**Interviewer:** What surface of the target does this binder cover?

**Designer:** It covers a sheet of strands on Tlr1173, a cyanobacterial protein, where hydrophobic patches lie among charged and polar side chains. The binder has 80 residues and three helices. All structures and binding effects here are computed estimates that await experimental confirmation.

**Interviewer:** The target sequence is: MRHVNHTFLVDGGRWLLKGTWLEANQEPIPVTGRILVSYGQDDWFSMAAKITFADQVKPELLLQSRGKVELDEQVFTYVLQHSLLGRLEGEGWITPHAIVQQFILLGDVNRCTGFEHYWQLDANHYTLLSGIHNNHRLKHLLEATLERV

The starting binder is: PTKEEENLALDEEVKDAAYIIVLELIKAGKIKADTQSEINKAFVKLFFGEFAKIMTPKQSKKINKLVSEHEKLAFEIVDE

A model of the two together, with the target as the first chain:
Amino acid sequence: MRHVNHTFLVDGGRWLLKGTWLEANQEPIPVTGRILVSYGQDDWFSMAAKITFADQVKPELLLQSRGKVELDEQVFTYVLQHSLLGRLEGEGWITPHAIVQQFILLGDVNRCTGFEHYWQLDANHYTLLSGIHNNHRLKHLLEATLERV
Amino acid sequence: PTKEEENLALDEEVKDAAYIIVLELIKAGKIKADTQSEINKAFVKLFFGEFAKIMTPKQSKKINKLVSEHEKLAFEIVDE
Repeated sequence: MRHVNHTFLVDGGRWLLKGTWLEANQEPIPVTGRILVSYGQDDWFSMAAKITFADQVKPELLLQSRGKVELDEQVFTYVLQHSLLGRLEGEGWITPHAIVQQFILLGDVNRCTGFEHYWQLDANHYTLLSGIHNNHRLKHLLEATLERV
Repeated sequence: PTKEEENLALDEEVKDAAYIIVLELIKAGKIKADTQSEINKAFVKLFFGEFAKIMTPKQSKKINKLVSEHEKLAFEIVDE
């Protein structure tokens, strides 16, 4: 009997993101975002997210991903279309309280890698820490909360 | 049906079309995938764009149209 406690992923739904975007040598920028997660009967999922910067100068981020969850091994793989970074491939791991993801741009190992760590507070709340590396250097971070709407 | 239900149904259409295309590429001998795990990986690679040069124009048009429609609806929901 399989069981996954991660409502963000397997129950899907609409989520509100509130957080802070951090870059070296720049003032932190408040962000808000909205996320739609859809989870199919065959353990395929999709996600769409829009993240808006409070400075109204940075272009909004548009994220679209699709992937497959292997519940027996508590892992998944996915593709991510990122409005800033382009097309990326990633993998994730599911633990009792966390979803841990990393992604890379295949075929060009010096371009970009990144991570997303979701920490479940309860069925309707997560915290998120994500970051992007370029040539092994951390370029920016997002620290946020997620709330189901 | 709700917009979320319509979005899920459209996502299933995207998935089904992509799966059919992967199977067509296997039958045409353009890719090799013998196990379900290999087929799932090919599915992901299709969305990464790895098969763009070996897909027919008809295959590309179908999947791109469905992906665009799904994306449009998904962001309409997100904007609400």

Each round is compared with the parent sequence, the best design so far. What happens to affinity when F47H enters the binder?

**Designer:** Predicted affinity holds steady, so the parent sequence stays. In helix 2, phenylalanine rests against target R66, with a backbone hydrogen bond to target R87. Histidine loses that bond but touches target W44 as well as R66.

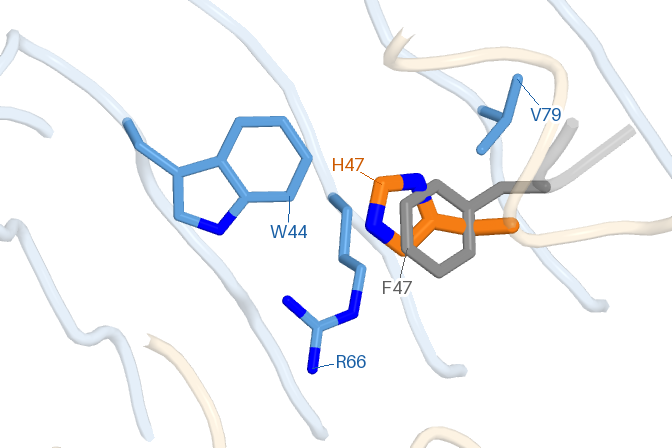
F47H beside target W44, R66 and V79, with the old side chain gray, the new one orange and target residues blue. Only one of the repeated predictions is pictured each time, with dashes for its possible hydrogen bonds; the text counts only contacts that most of the models share.

**Interviewer:** Does F48N hurt or help binding?

**Designer:** It helps in the predictions and is carried forward. This helix 2 phenylalanine lies across target V79, R87, L88, E89 and L106. Asparagine keeps the V79 and L106 contacts and the backbone bond to R87, and hydrogen-bonds to E89. A compact amide may suit this partly charged patch better than a ring.

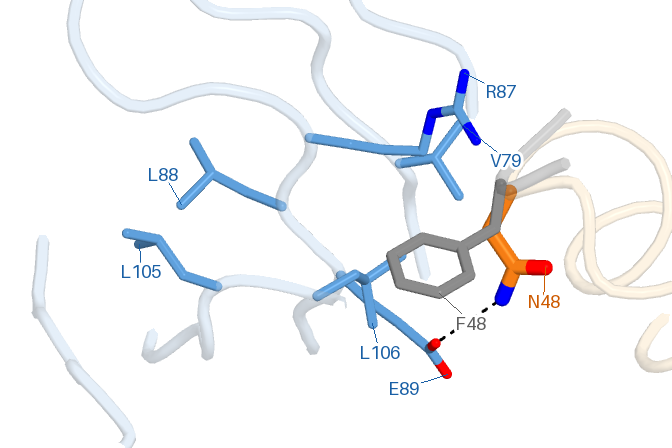
F48N with target V79, R87, L88, E89 and L106.

**Interviewer:** Would E4F/E80F compromise the binder's hold?

**Designer:** Yes, the modelled hold weakens, and the pair is dropped. Both glutamates, in helix 1 and at the binder's tail, form salt bridges with target R14. F4 instead leans on target L36, F80 only grazes target R34, and binder I77 loses its backbone bond to R14. Neither change can be blamed alone.

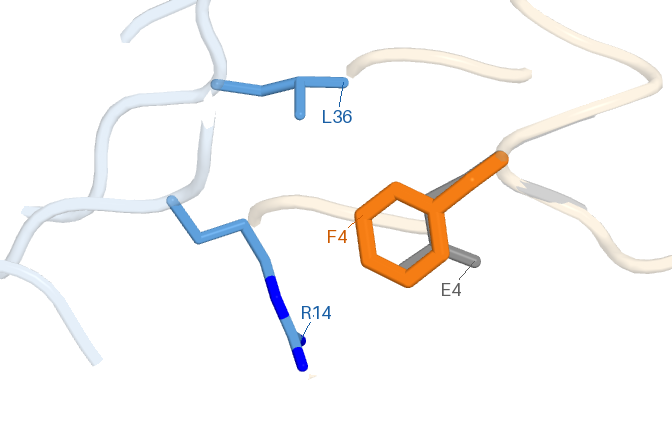
E4F with target R14 and L36.

**Interviewer:** Could E12D/E71T cost the binder some grip?

**Designer:** No, the computed grip stays about the same, and neither is kept. Shortening binder E12 in helix 1 removes a hydrogen bond to the backbone of target Q41. In helix 3, threonine keeps position 71 against target Q64 and adds a hydrogen bond to it.

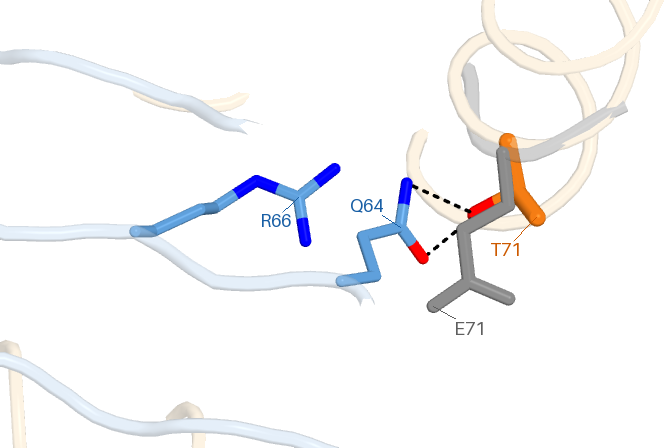
E71T with target Q64 and R66.

**Interviewer:** Is D11Q better, worse or a tie?

**Designer:** Better, by prediction, and it joins F48N in the parent sequence. The helix 1 aspartate forms a salt bridge with target R66 and a hydrogen bond with target S46. Glutamine gives up the bridge, keeps the S46 bond and reaches target S38, bonding to its backbone. Its extra length and ability to donate hydrogen bonds probably outweigh the lost charge.

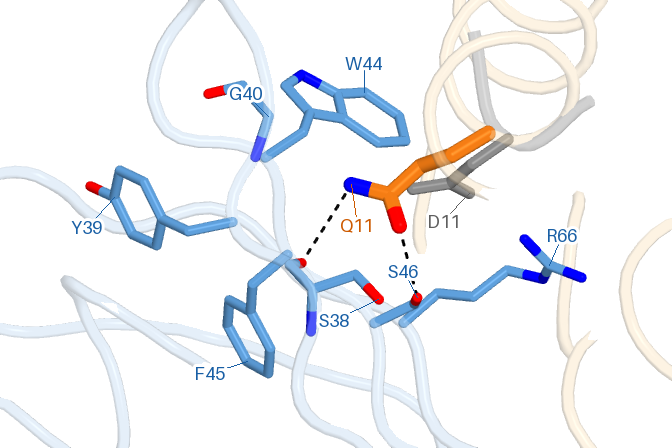
D11Q with target S38, W44, F45, S46 and R66.

**Interviewer:** What does E80D do to affinity?

**Designer:** Expected affinity stays level, so E80 remains. The shorter acid at the binder's tail loses the salt bridge to target R14 and only brushes R14 and R34, suggesting that this bridge contributes little.

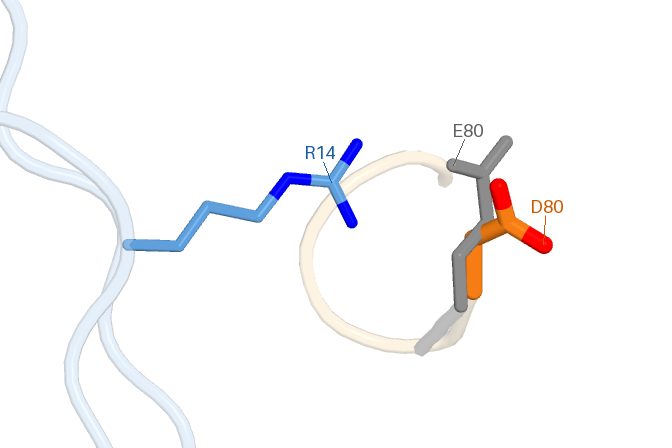
E80D with target R14.

**Interviewer:** Does E4Q help or hurt?

**Designer:** Neither, in the predictions, and it is set aside. Removing this helix 1 charge reduces a salt bridge with target R14 to a glancing contact. That bridge also looks dispensable.

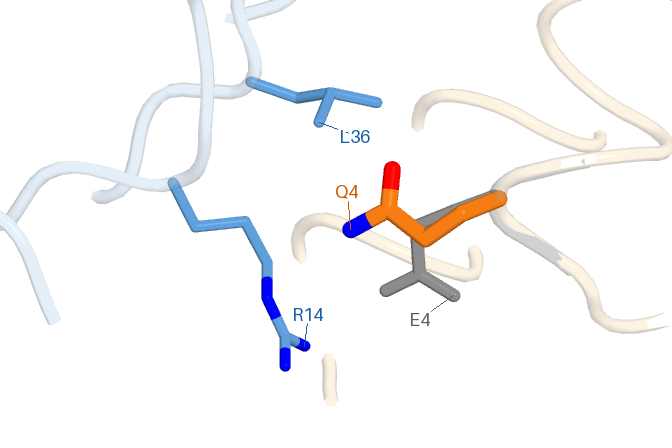
E4Q with target R14 and L36.

**Interviewer:** Is E80R likely to weaken the hold?

**Designer:** Unlikely; the predicted hold is similar, and the parent sequence stands. Arginine brings a like charge near target R14, and binder E4 loses its bridge there too. A new bond from the binder's backbone at position 80 to target R34 may compensate. Lost salt bridges alone therefore seem insufficient to explain E4F/E80F.

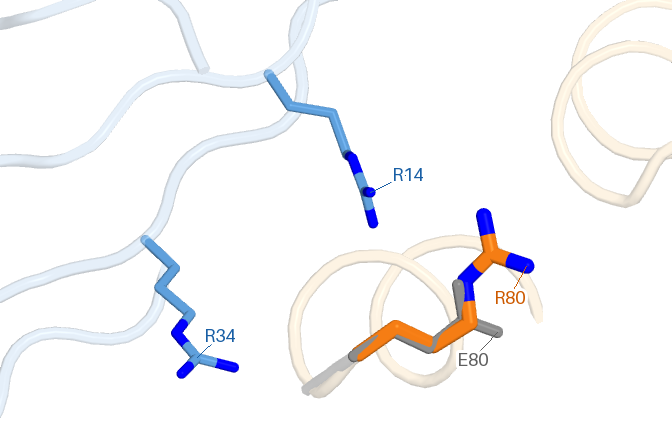
E80R with target R14 and R34.

**Interviewer:** Could N48H loosen the grip?

**Designer:** Yes, the modelled grip loosens, so N48 stays. Histidine keeps contact with target V79 and L106 and presses against R87 and E89, but the backbone bond to R87 disappears. Binder Q11 and E12 also lose packing against target S38 and Q41, respectively. Even a polar ring seems to fit less well than the amide.

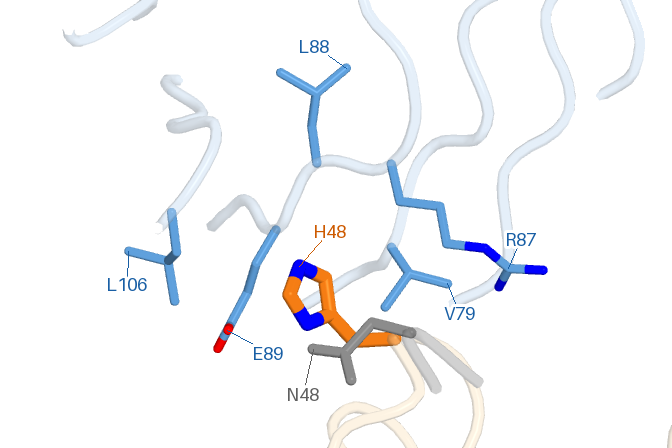
N48H with target V79, R87, E89 and L106.

**Interviewer:** How would you tag F43I/F47Q: better, worse or tie?

**Designer:** Better, as computed, and both helix 2 changes are carried forward. Isoleucine preserves the contact with target W44. Glutamine stays against target R66, giving up phenylalanine's contacts with W44 and V79. Elsewhere, binder Q11 gains a bond to the backbone of target W44, and binder N40 settles against W44, while binder E12 loses its bond to target Q41. Removing the rings may let the helices seat differently, but the credit belongs to the pair.

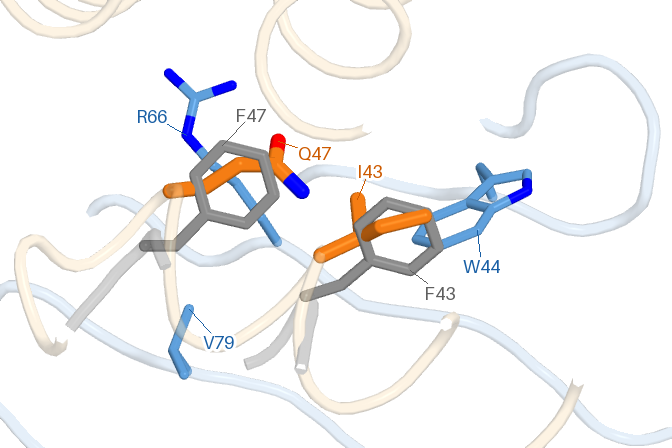
F43I/F47Q with target W44, R66 and V79.

**Interviewer:** What happens to affinity with I43M/G49E?

**Designer:** Predicted affinity falls sharply, and both are rejected. In the parent sequence, I43 touches target W44, and G49, in the loop after helix 2, bonds through its backbone to target R87. The variant cannot be placed reliably, so no new contacts explain the fall. The loop might need glycine's flexibility, though methionine could also be responsible.

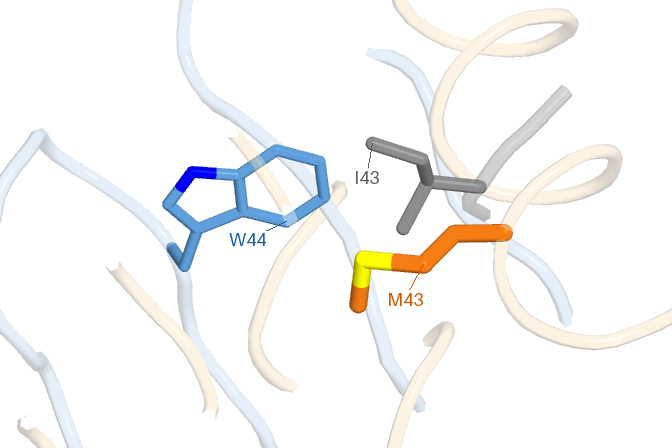
I43M with target W44, the variant laid onto the earlier design's pose.

**Interviewer:** Does E71T/A74T hurt or help?

**Designer:** It hurts predicted binding badly and is discarded. These helix 3 positions only skim the target, E71 near target Q64, R66 and Q81, and A74 near target L36, A48 and Q64. Neither threonine makes a lasting contact, the binder shifts, and its Q11 loses the bonds to the target backbone. E71T appears in an earlier tie, so a branched side chain at 74 is the likelier problem, although no variant isolates it.

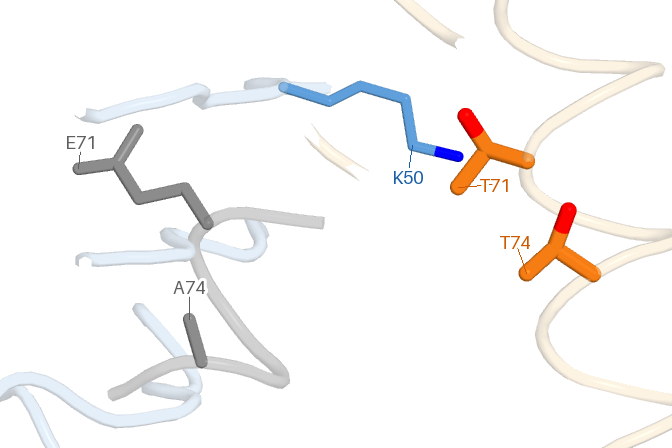
E71T/A74T with target K50, the old binder laid onto the new pose.

**Interviewer:** Would V44K compromise the hold?

**Designer:** Probably not; the computed hold is much the same, and valine stays. From helix 2, it nestles against target W44, G67, Y78 and V79. Lysine trades Y78 for target T77, to which it hydrogen-bonds. Its long carbon chain can supply packing while its tip remains polar.

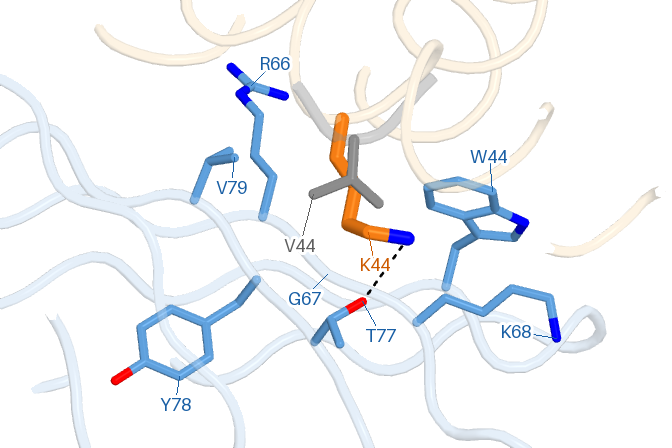
V44K with target W44, G67, T77, Y78 and V79.

**Interviewer:** Might N48Y cost some grip?

**Designer:** Yes, the predicted grip weakens, and asparagine is retained. In this parent sequence, N48 touches target V79 and R87 and bonds to the backbone of target L88. Tyrosine reaches across to bond with the backbone of target Q64, S65 and R66, while binder G49 loses its bond to R87. The ring may disturb the neighbouring binder loop despite these new bonds.

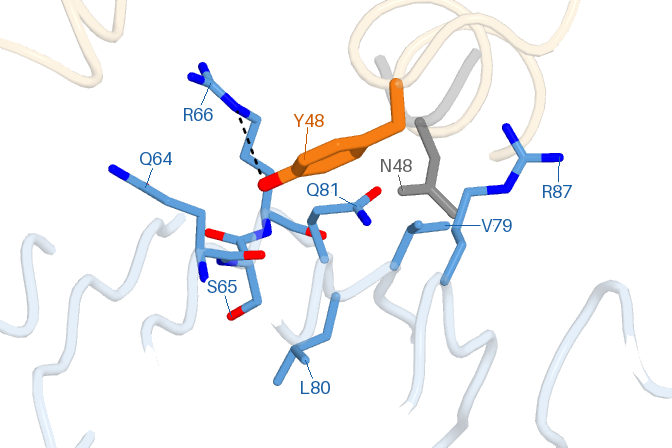
N48Y with target Q64, S65, R66, V79, Q81 and R87.

**Interviewer:** Better, worse or tie for V44S?

**Designer:** A predicted tie, so it is not adopted. Of valine's target contacts, serine keeps only V79. New hydrogen bonds from binder Q47 to target R66, and from the backbone of binder N48 to target Q81, may offset the loss. With lysine also tolerated, position 44 looks permissive.

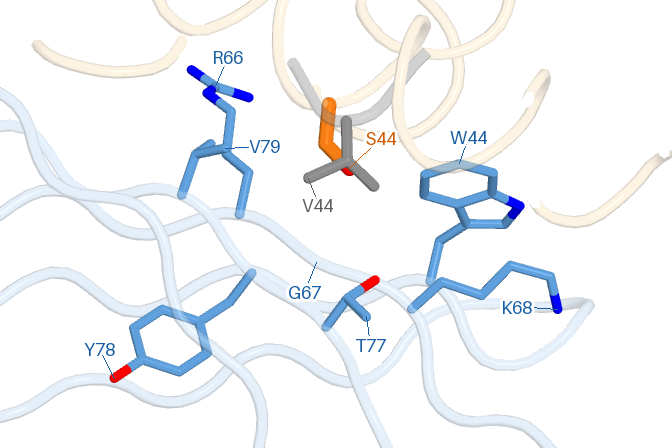
V44S with target W44, G67, Y78 and V79.

**Interviewer:** How does affinity respond to E12D alone?

**Designer:** Modelled affinity holds steady, and E12 stays. In this parent sequence the glutamate merely grazes target Q41, and aspartate makes no stable contact, so there is apparently little to lose.

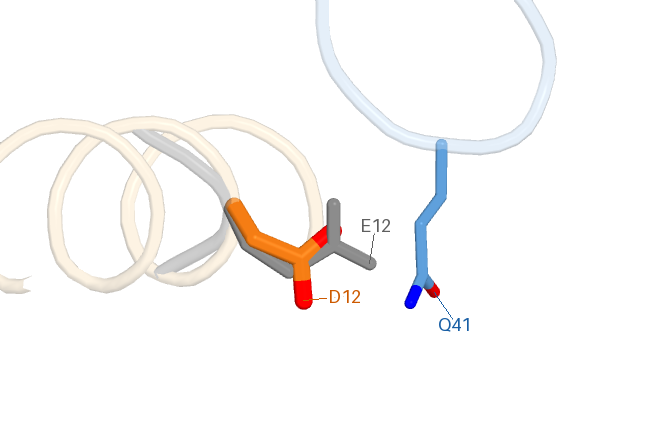
E12D with target Q41.

**Interviewer:** Does E6K/E12D help or hurt?

**Designer:** Neither, by prediction, and the pair is not kept. Position 6 in helix 1 has no persistent target contact with either charge, and either acid at 12 only brushes target Q41.

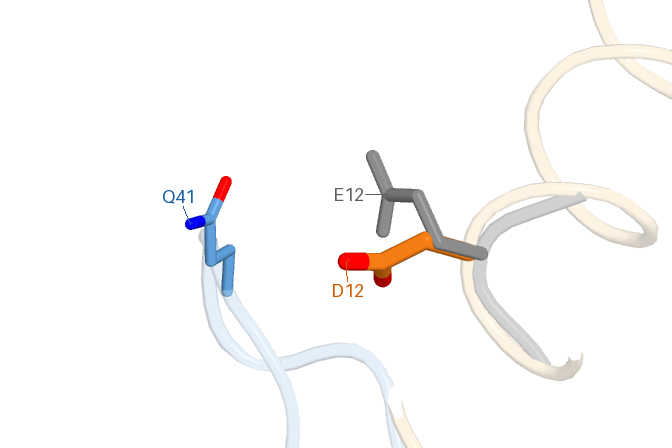
E12D, from the E6K/E12D variant, with target Q41.

**Interviewer:** Which design ranks best overall?

**Designer:** The one carrying D11Q/F43I/F47Q/F48N. It is predicted to bind far better than the start, with a confidently modelled interface.

Its sequence is: PTKEEENLALQEEVKDAAYIIVLELIKAGKIKADTQSEINKAIVKLQNGEFAKIMTPKQSKKINKLVSEHEKLAFEIVDE

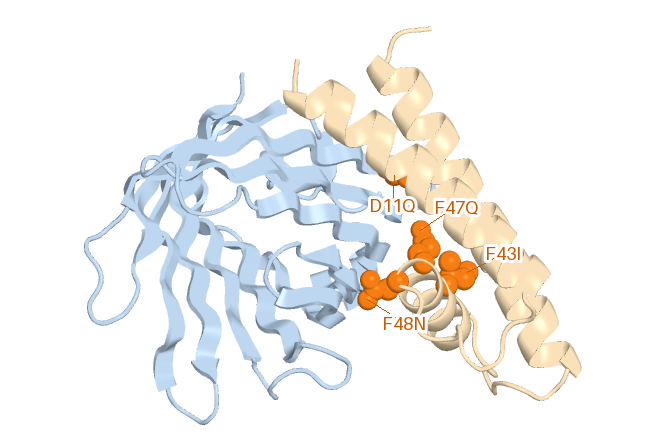
The whole final complex, with the target pale blue, the binder pale orange and side chains that differ from the start as orange spheres.

**Interviewer:** What does this target want from a binder?

**Designer:** The predictions favor well-placed amides: glutamine at binder position 11, reaching the target backbone at S38 and W44, and asparagine at 48, beside target V79 and R87. They also favor binder I43 and Q47 together over phenylalanines, against target W44 and R66.

In helix 3, binder H70 bonds to target R66, binder D79 pairs with target K50, and binder F75, I77 and V78 cover the hydrophobic patch around target L36, A48 and L62, though no round varies them. Binder positions 4, 12, 44 and 80 tolerate the single changes tried.

The predictions argue against rings at 48 and against phenylalanines at both 4 and 80. It also looks safest to keep binder G49 and A74 small, since the paired changes that enlarge them bring the steepest predicted losses.